Fitting a nanobody to aspartate 1-decarboxylase

This site posed a problem of mixed chemistry. On the target, the bacterial enzyme aspartate 1-decarboxylase, acidic and basic side chains lay among small hydrophobic ones and exposed backbone. A binder had to cover the nonpolar parts without stranding the polar groups beside them. The structures and outcomes below were predicted by a structural model and were not verified by measurement.

Target sequence: MKRYLRAKLHNATVTGKELFYSGSIQLDPDLMDAVGFEPYEIVLVINLANAHRFETYINPGKRGSREVILQGGTARLGEVGDKLIIMSFVWAEALPDKPKVVFLGEGNRIEQ

Starting nanobody: EVQLVESGGGLVQAGGSLRLSCVASGITISNHLLAWYRQPPGNERDWVATIFRDIITYADSVKGRFTVSRDNAKNTLYLQMNSLEPEDTATYYCWDNNTDIWGQGTLVTVSS

The predicted pose of the binder on its target:
């Protein structure tokens, strides 16, 4: 039994912060769907601007908005404009399917 | 120039079926996140369905009745609408997330 990378959303730009809200990372459901993220899934987040690494859960936001919002305590771990790597993992007995990886460009548009 | 053009709308009785098409020109949409939206008369635009790679997601109000598909050879997105209800009356739009381009829409009217 090993833990494998299941999904990665790369270069996600922080678009907002909500310090006085229950802690999470809020994502546009279109971005979630692109990598197969689910509501309340635990993810590891790496902030490329400051090298912080933290775990949080996913909270669905407004579909089509392209928003990535640091909520609650995670709002102290980044600033608007910071680039993030957001990853989820799976436990498996054998090598699972290749991880779902999506790269984002300007305005959190999907690139590949 | 890049264009999305919807077609296939019309008047149909409740319980009937329609198939909408969205033909893209000036871009290849095979790797894009594409969506159907609809705008009922006098109301806001509502999300209907999204397709990206092998992932298709539907709004609860259309699950089991609507089916999205894509024909990469024809550069075309489809929306098969079955068991239509008067509440499905709206202008239907296709949207390409990667380019942020909308089609001009096609009107669907469902009479009871």
């Amino acid at each position: 039994m090993k833990r494998y990378l299941r999904a990665k959303l790369h270069n996600a730009t922080v678009t907002g912060k909500e310090l006085f809200y229950s802690g999470s990372i809020q994502l546009d459901p279109d971005l979630m769907d692109a990598v197969g993220f689910e509501p309340y899934e635990i993810v590891l987040v790496i902030n490329l601007a400051n090298a912080h690494r933290f775990e949080t859960y996913i909270n669905p936001g407004k579909r089509g908005s392209r928003e990535v919002i640091l909520q609650g305590g995670t709002a102290r771990l980044g600033e608007v404009g910071d680039k993030l790597i957001i990853m989820s993992f799976v436990w498996a007995e054998a090598l699972p399917d290749k991880p779902k990886v999506v790269f984002l460009g300007e305005g959190n548009r999907i690139e590949q | 120039e890049v264009q999305l053009v919807e077609s296939g709308g019309g008047l149909v009785q409740a319980g009937g079926s329609l198939r909408l098409s969205c033909v893209a020109s000036g871009i290849t949409i095979s790797n894009h996140l594409l969506a159907w939206y609809r705008q009922p008369p006098g109301n806001e635009r509502d999300w209907v369905a999204t397709i990206f790679r092998d992932i298709i997601t539907y709004a609860d109000s259309v699950k089991g009745r609507f089916t999205v598909s894509r024909d990469n050879a024809k550069n075309t997105l489809y929306l098969q609408m079955n068991s239509l209800e008067p509440e499905d009356t709206a202008t239907y739009y296709c949207w390409d997330n990667n380019t942020d381009i909308w089609g001009q829409g096609t009107l669907v009217t469902v009479s009871s």

Numbering ran sequentially along each chain and followed no antibody scheme. Each trial made replacements in the best binder so far, called the template.

Trial 1. In the model, L33F with I55V appeared to leave the binder far better at binding. In CDR1, Phe33 kept leucine's contacts with target Asp30 and Ile110 and also reached Ala34. In CDR2, the shorter Val55 only grazed target Asp33 and Lys100. Binder Asn97 gained hydrogen bonds to Arg66 and the Ile110 backbone, while Thr57 lost its bond to Asp33. Fuller hydrophobic coverage may have helped, although neither replacement was isolated. Both entered the template.

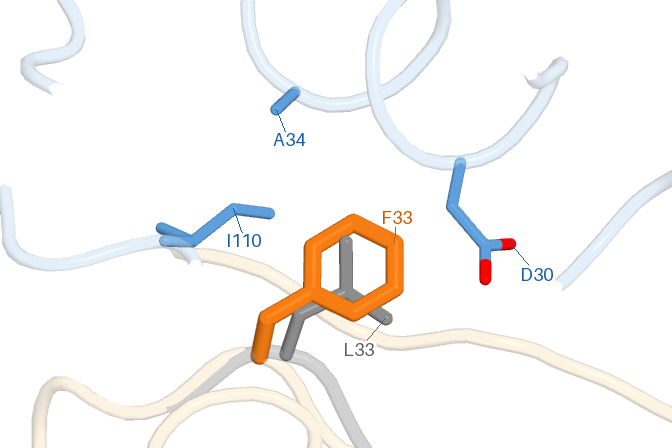
L33F beside target Asp30, Ala34 and Ile110, with the old side chain gray, the new one orange and target residues blue. Only one of the repeated predictions is pictured each time, with dashes for its possible hydrogen bonds; the description keeps to bonds found in a majority of the models.

Trial 2. In the N97F and D100H variant, predicted recognition was far poorer than in the template. No reliable pose emerged. These CDR3 replacements removed the amide that had bonded to target Arg66 and Ile110, and the carboxylate that had formed a salt bridge with Arg66. Either loss could have mattered.

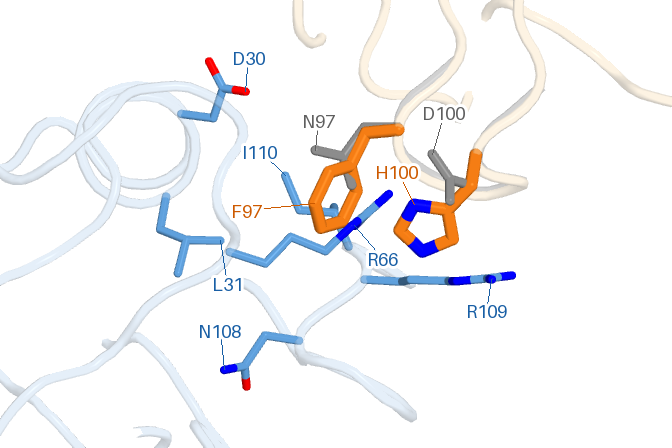
N97F and D100H, overlaid on the earlier pose, near target Asp30, Arg66 and Ile110.

Trial 3. If R53T and T99D were made, binding would probably be compromised. Arg53 in CDR2 had hydrogen-bonded to the backbone of target Val101, whereas Thr53 merely brushed Lys100, presumably for lack of reach. Asp99 in CDR3 remained as marginal to target Arg109 as threonine had been. The template stood.

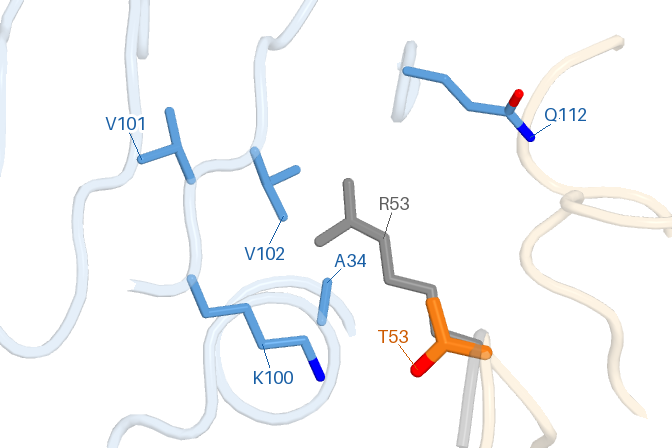
R53T near target Lys100, Val101 and Val102.

Trial 4. F33L and N97Y together gave a binder predicted to be tighter than the template. Leu33 gave up target Ala34. Tyr97 lost asparagine's side-chain bonds but lay against target Asp30, Leu31, Arg66, Arg109 and Ile110, and bonded to the Asn108 backbone. A phenol ring can cover nonpolar surface while offering a polar tip, which plausibly suited this mixed patch. Binder Thr57 regained its bond to Asp33, and Asp100 lost its salt bridge. Both replacements were carried forward.

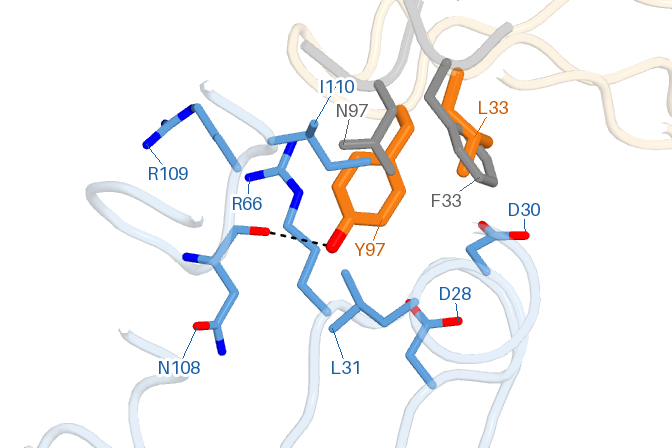
N97Y and F33L among target Asp30, Leu31, Arg66, Asn108 and Ile110.

Trial 5. Predicted affinity for the T57F and N98Q variant went down sharply. Phe57 still touched target Asp33 but had no hydroxyl to bond with its carboxylate. Gln98 in CDR3 kept asparagine's hydrogen bonds, though it no longer rested against target Arg109. A poorly partnered Asp33 was one possible cost. Neither replacement was kept.

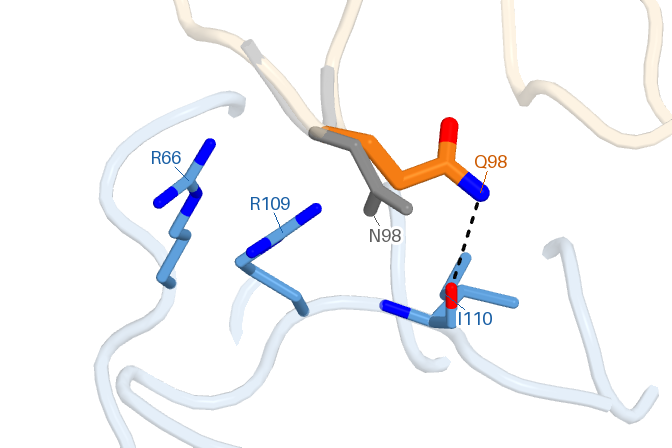
N98Q beside target Arg66, Arg109 and Ile110.

Trial 6. For L33V with Y97D, the prediction was a severely impaired binder. The model could not place it with confidence. Valine shortened a side chain that had met target Ile110, and aspartate exchanged a broad ring for a negative charge near target Asp30. Lost packing and repulsion were both plausible.

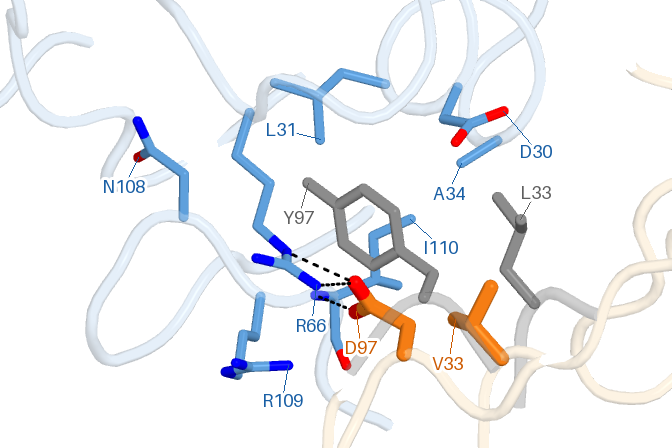
Y97D and L33V near target Asp30, Leu31, Arg66 and Ile110.

Trial 7. In the model, L33T with W95Q appeared to make binding much worse. No dependable pose was found. Binder Leu33 had covered target Asp30 and Ile110, and Trp95 in CDR3 had lain against Gly64. Glycine lets a flat ring approach the backbone closely, and the smaller, more polar substitutes probably filled neither space.

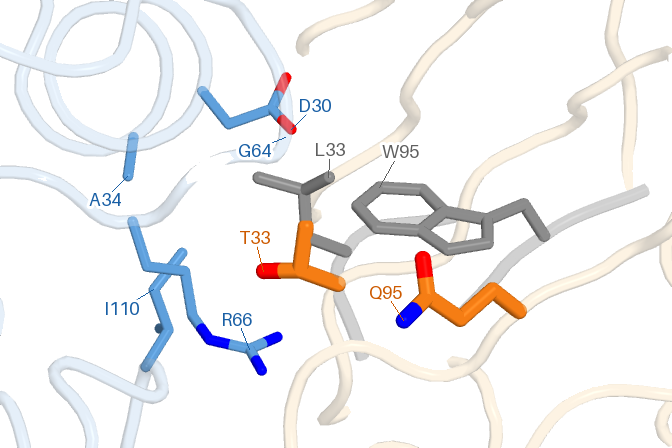
L33T and W95Q near target Asp30, Gly64 and Ile110.

Trial 8. With L33V and F52M, computed recognition fell far below that of the template. The binding position became uncertain. Phe52 in CDR2 had rested on target Ala34 and Ile110, sharing the latter with binder Leu33. Both substitutes were hydrophobic, suggesting that size and shape mattered as well.

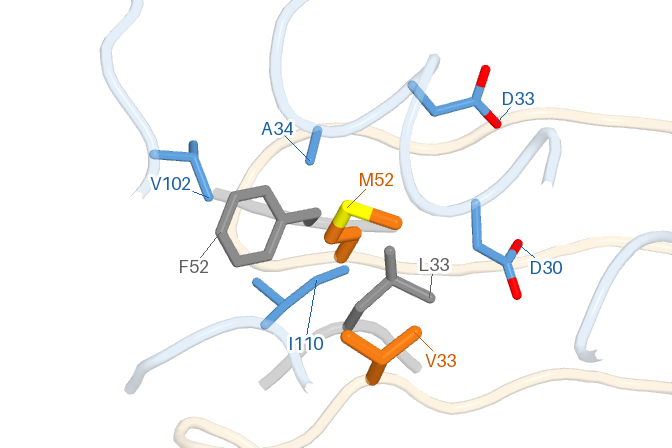
F52M and L33V near target Ala34, Val102 and Ile110.

Trial 9. Making L33K and Y97L would probably weaken binding greatly. The variant had no convincing pose. Lysine might have paired with target Asp30, but it also brought a charge toward nonpolar Ile110. Leucine lacked both tyrosine's flat face and the hydroxyl that had reached the target's Asn108 backbone.

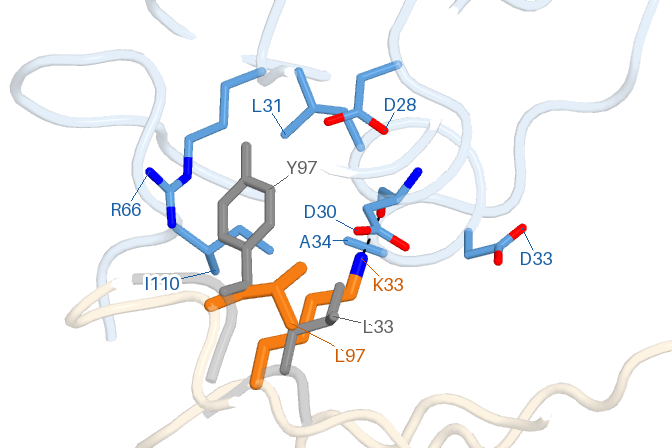
Y97L and L33K near target Asp30, Asp33, Arg66 and Ile110.

Trial 10. Y97R combined with N98F yielded a much looser binder than the template in the prediction. Its placement was unresolved. Arginine added positive charge where tyrosine had met target Arg66 and Arg109, a likely source of repulsion. Phenylalanine removed the amide through which binder Asn98 had bonded to the Ile110 backbone.

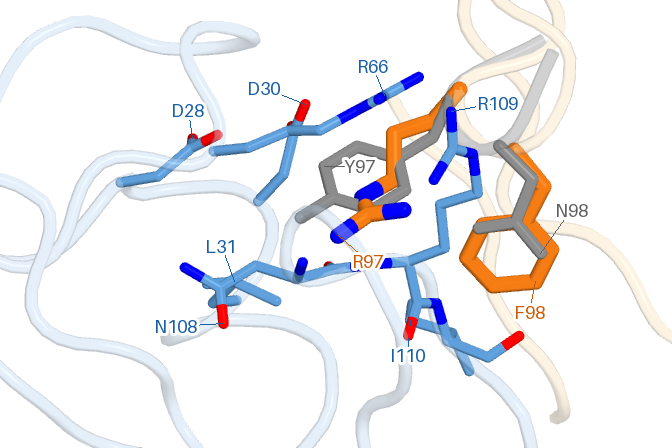
Y97R and N98F, overlaid on the earlier pose, near target Arg66, Arg109 and Ile110.

Trial 11. Computed affinity for F52Y with Y97D dropped steeply. Again no pose could be trusted. Tyr52 added a hydroxyl to a ring that had faced nonpolar target Ala34 and Ile110. However, Y97D had also accompanied the decline in trial 6, so the effect of Tyr52 itself remained unknown.

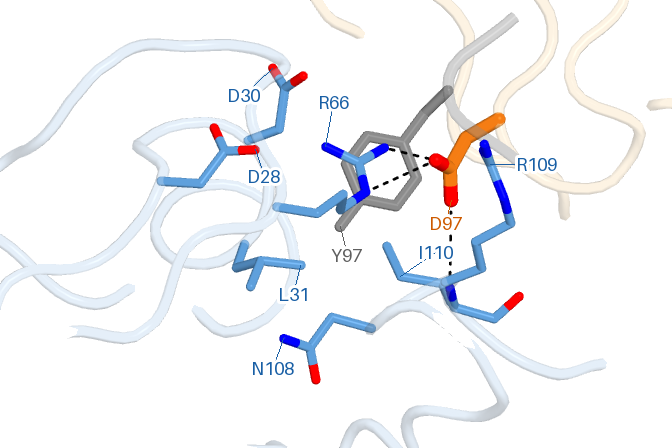
Y97D near target Asp28, Asp30, Arg66 and Asn108.

Trial 12. L33S with N98F was predicted to be a greatly impaired binder. No settled arrangement emerged. Both original residues had touched target Ile110. Serine offered little nonpolar surface to cover it, and the phenyl ring could not hydrogen-bond to its backbone.

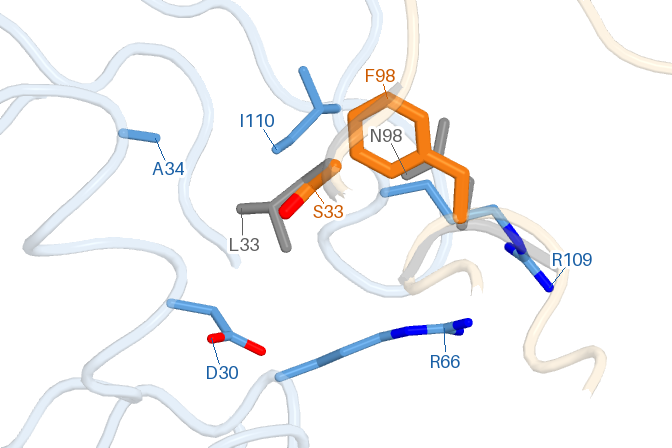
N98F and L33S, overlaid on the earlier pose, near target Asp30, Arg109 and Ile110.

Trial 13. In the model, R53N with T57I seemed to leave the binder worse at binding. Asn53 made no lasting contact, forfeiting the bond to target Val101. Ile57 touched target Asp33 without bonding to it, and binder Asn98 lost part of its hold on Arg109 and Ile110. As in trial 3, a shorter residue at binder position 53 apparently could not span the gap. The template was unchanged.

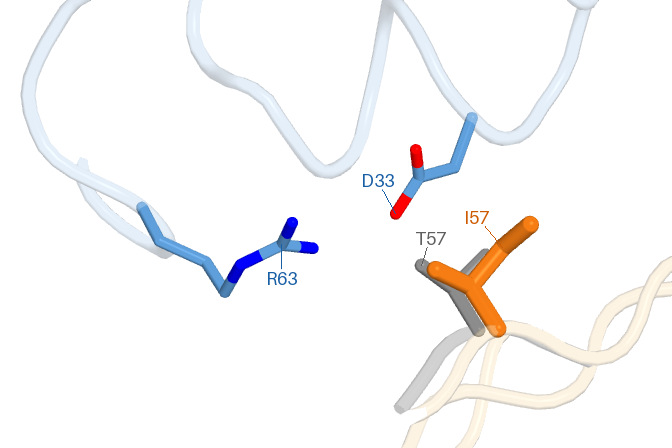
T57I beside target Asp33 and Arg63.

Trial 14. In the T57N and T99D variant, modelled recognition was much poorer than in the template. Although polar, Asn57 did not reproduce threonine's hydrogen bond to target Asp33, suggesting that donor geometry mattered. Asp99 only skimmed target Arg66, and binder Asn98 stopped packing against Arg109. These modest changes did not fully explain so large a decline.

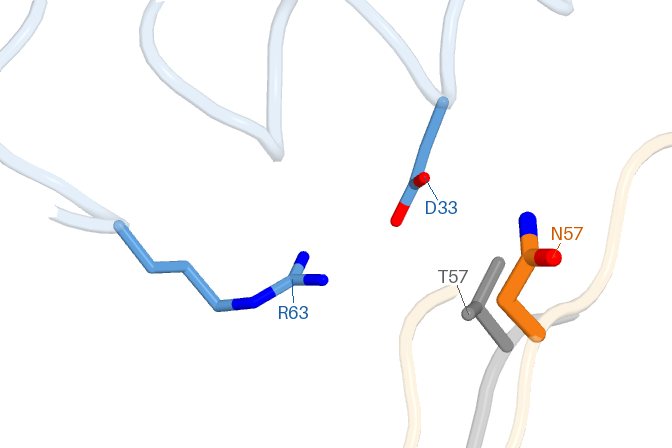
T57N beside target Asp33 and Arg63.

Trial 15. If F52V and Y97R were introduced, binding would probably suffer badly. The model reached no firm pose. Valine offered less surface than phenylalanine to target Ala34 and Ile110, while binder Arg97 again brought like charge toward the target's arginines.

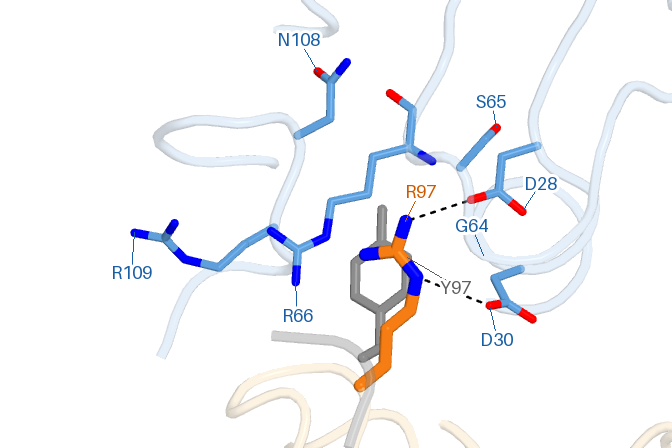
Y97R near target Asp30, Arg66, Asn108 and Arg109.

Trial 16. T50D paired with R53L produced a binder expected to be far looser than the template. It could not be positioned reliably. Thr50 in CDR2 had lightly touched target Asp30 and Arg63, so a carboxylate there risked repulsion from one despite attraction to the other. Leucine's side chain could not replace the bond from binder Arg53 to Val101.

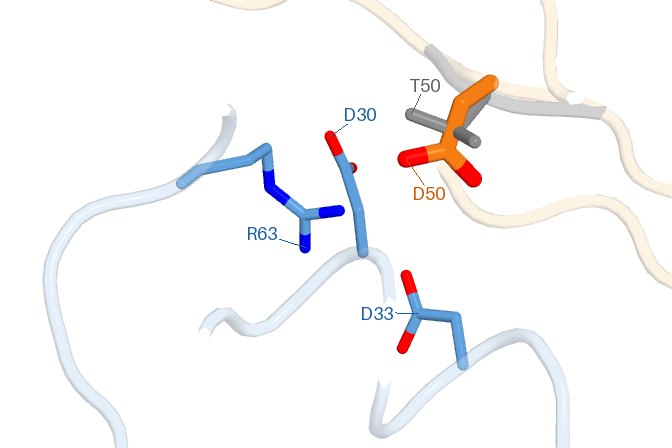
T50D, overlaid on the earlier pose, near target Asp30, Asp33 and Arg63.

Trial 17. Predicted affinity for L33H with V55Q fell markedly. His33 kept leucine's contacts, and Gln55 gained hydrogen bonds to target Lys100 and the Asp33 backbone. Yet binder Trp95 left Gly64, and Asn98 lost its backbone bonds to Arg66 and Arg109. A polar imidazole against Ile110, or the loosened CDR3, may have outweighed the new bonds. Both replacements were discarded.

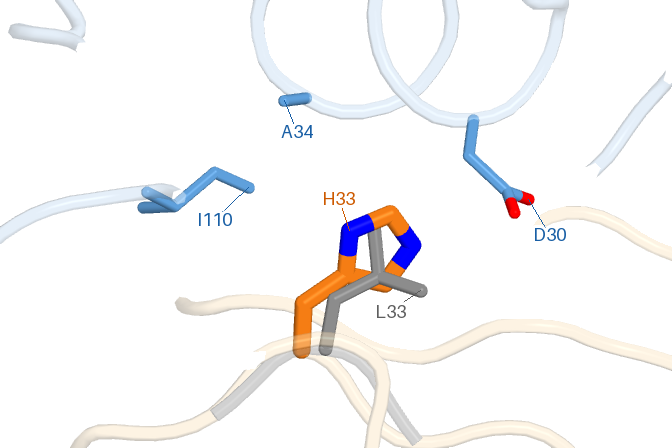
L33H beside target Asp30, Ala34 and Ile110.

Trial 18. For V55N with Y58L, the prediction was an improved binder. Where valine had hardly made contact, Asn55 packed against target Lys100 and hydrogen-bonded to it and to the Ala34 backbone. Binder Thr50 also gained a bond to Arg63. Position 58 in CDR2 had no stable contact before or after. The short amide was the likelier contributor, but it was not tested alone. Both replacements joined the template.

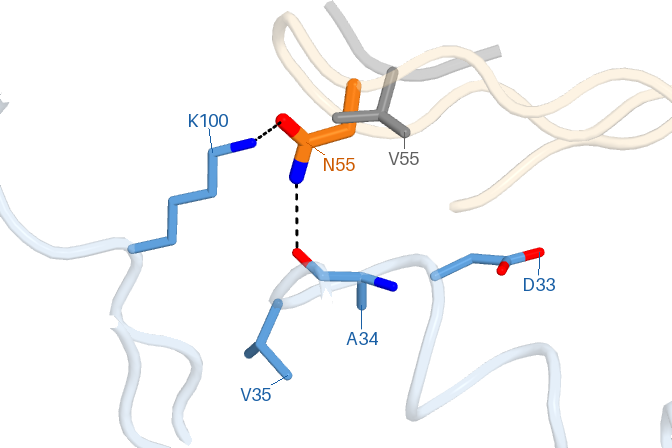
V55N among target Asp33, Ala34, Val35 and Lys100.

Trial 19. In the model, Y97F with T99R appeared to leave binding far worse. Phe97 preserved tyrosine's packing but lost the bond to the target's Asn108 backbone, and Arg99 found no steady partner. Binder Asn55 lost its bond to Ala34, and Asn98 loosened from Arg66 and Arg109, although Asp100 regained its salt bridge and Thr50 bonded to Asp30. The missing hydroxyl or the added charge near the target's arginines could have been responsible.

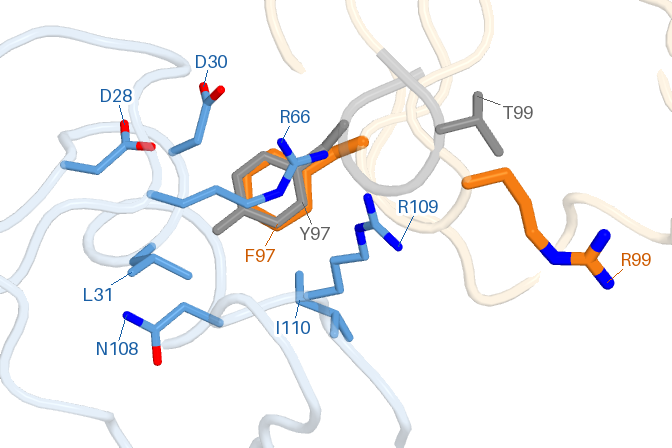
Y97F and T99R near target Asp30, Arg66, Asn108 and Arg109.

The best design overall came from trial 18. It differed from the start by I55N, Y58L and N97Y, had a confidently modelled interface, and was predicted to bind far better.

Final nanobody: EVQLVESGGGLVQAGGSLRLSCVASGITISNHLLAWYRQPPGNERDWVATIFRDNITLADSVKGRFTVSRDNAKNTLYLQMNSLEPEDTATYYCWDYNTDIWGQGTLVTVSS

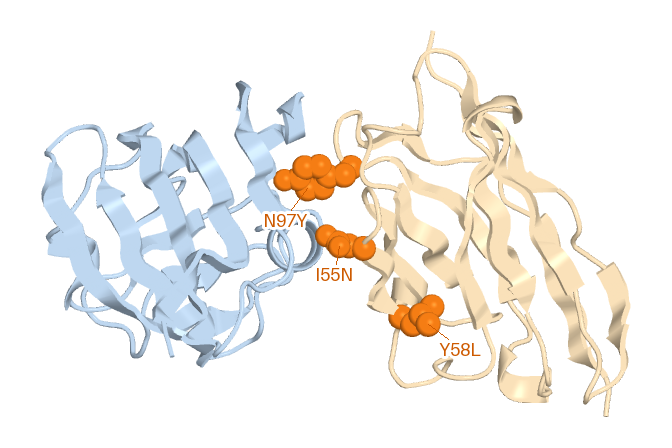
The final complex, with the target pale blue, the binder pale orange and side chains that differ from the start as orange spheres.

Because replacements came in pairs, preferences at single positions remained inferences. The predictions favored a hydrophobic core over target Ala34 and Ile110, built from leucine or phenylalanine at binder position 33 and Phe52, with Trp95 against target Gly64. They favored tyrosine at binder position 97, its ring spread across the mixed patch and its hydroxyl on the Asn108 backbone.

Around this core they favored polar groups of suitable length: binder Arg53 reaching the Val101 backbone, Asn55 meeting Ala34 and Lys100, Asn98 bonding to the Ile110 backbone, and small, neutral Thr50 near Arg63. Threonine was also preferred at binder position 57, although its bond to target Asp33 came and went and was absent from the final model. The predictions argued against small or polar residues at binder position 33, loss of the rings at 52 and 95, shortening at 53, and added charge at 50, 97 or 99.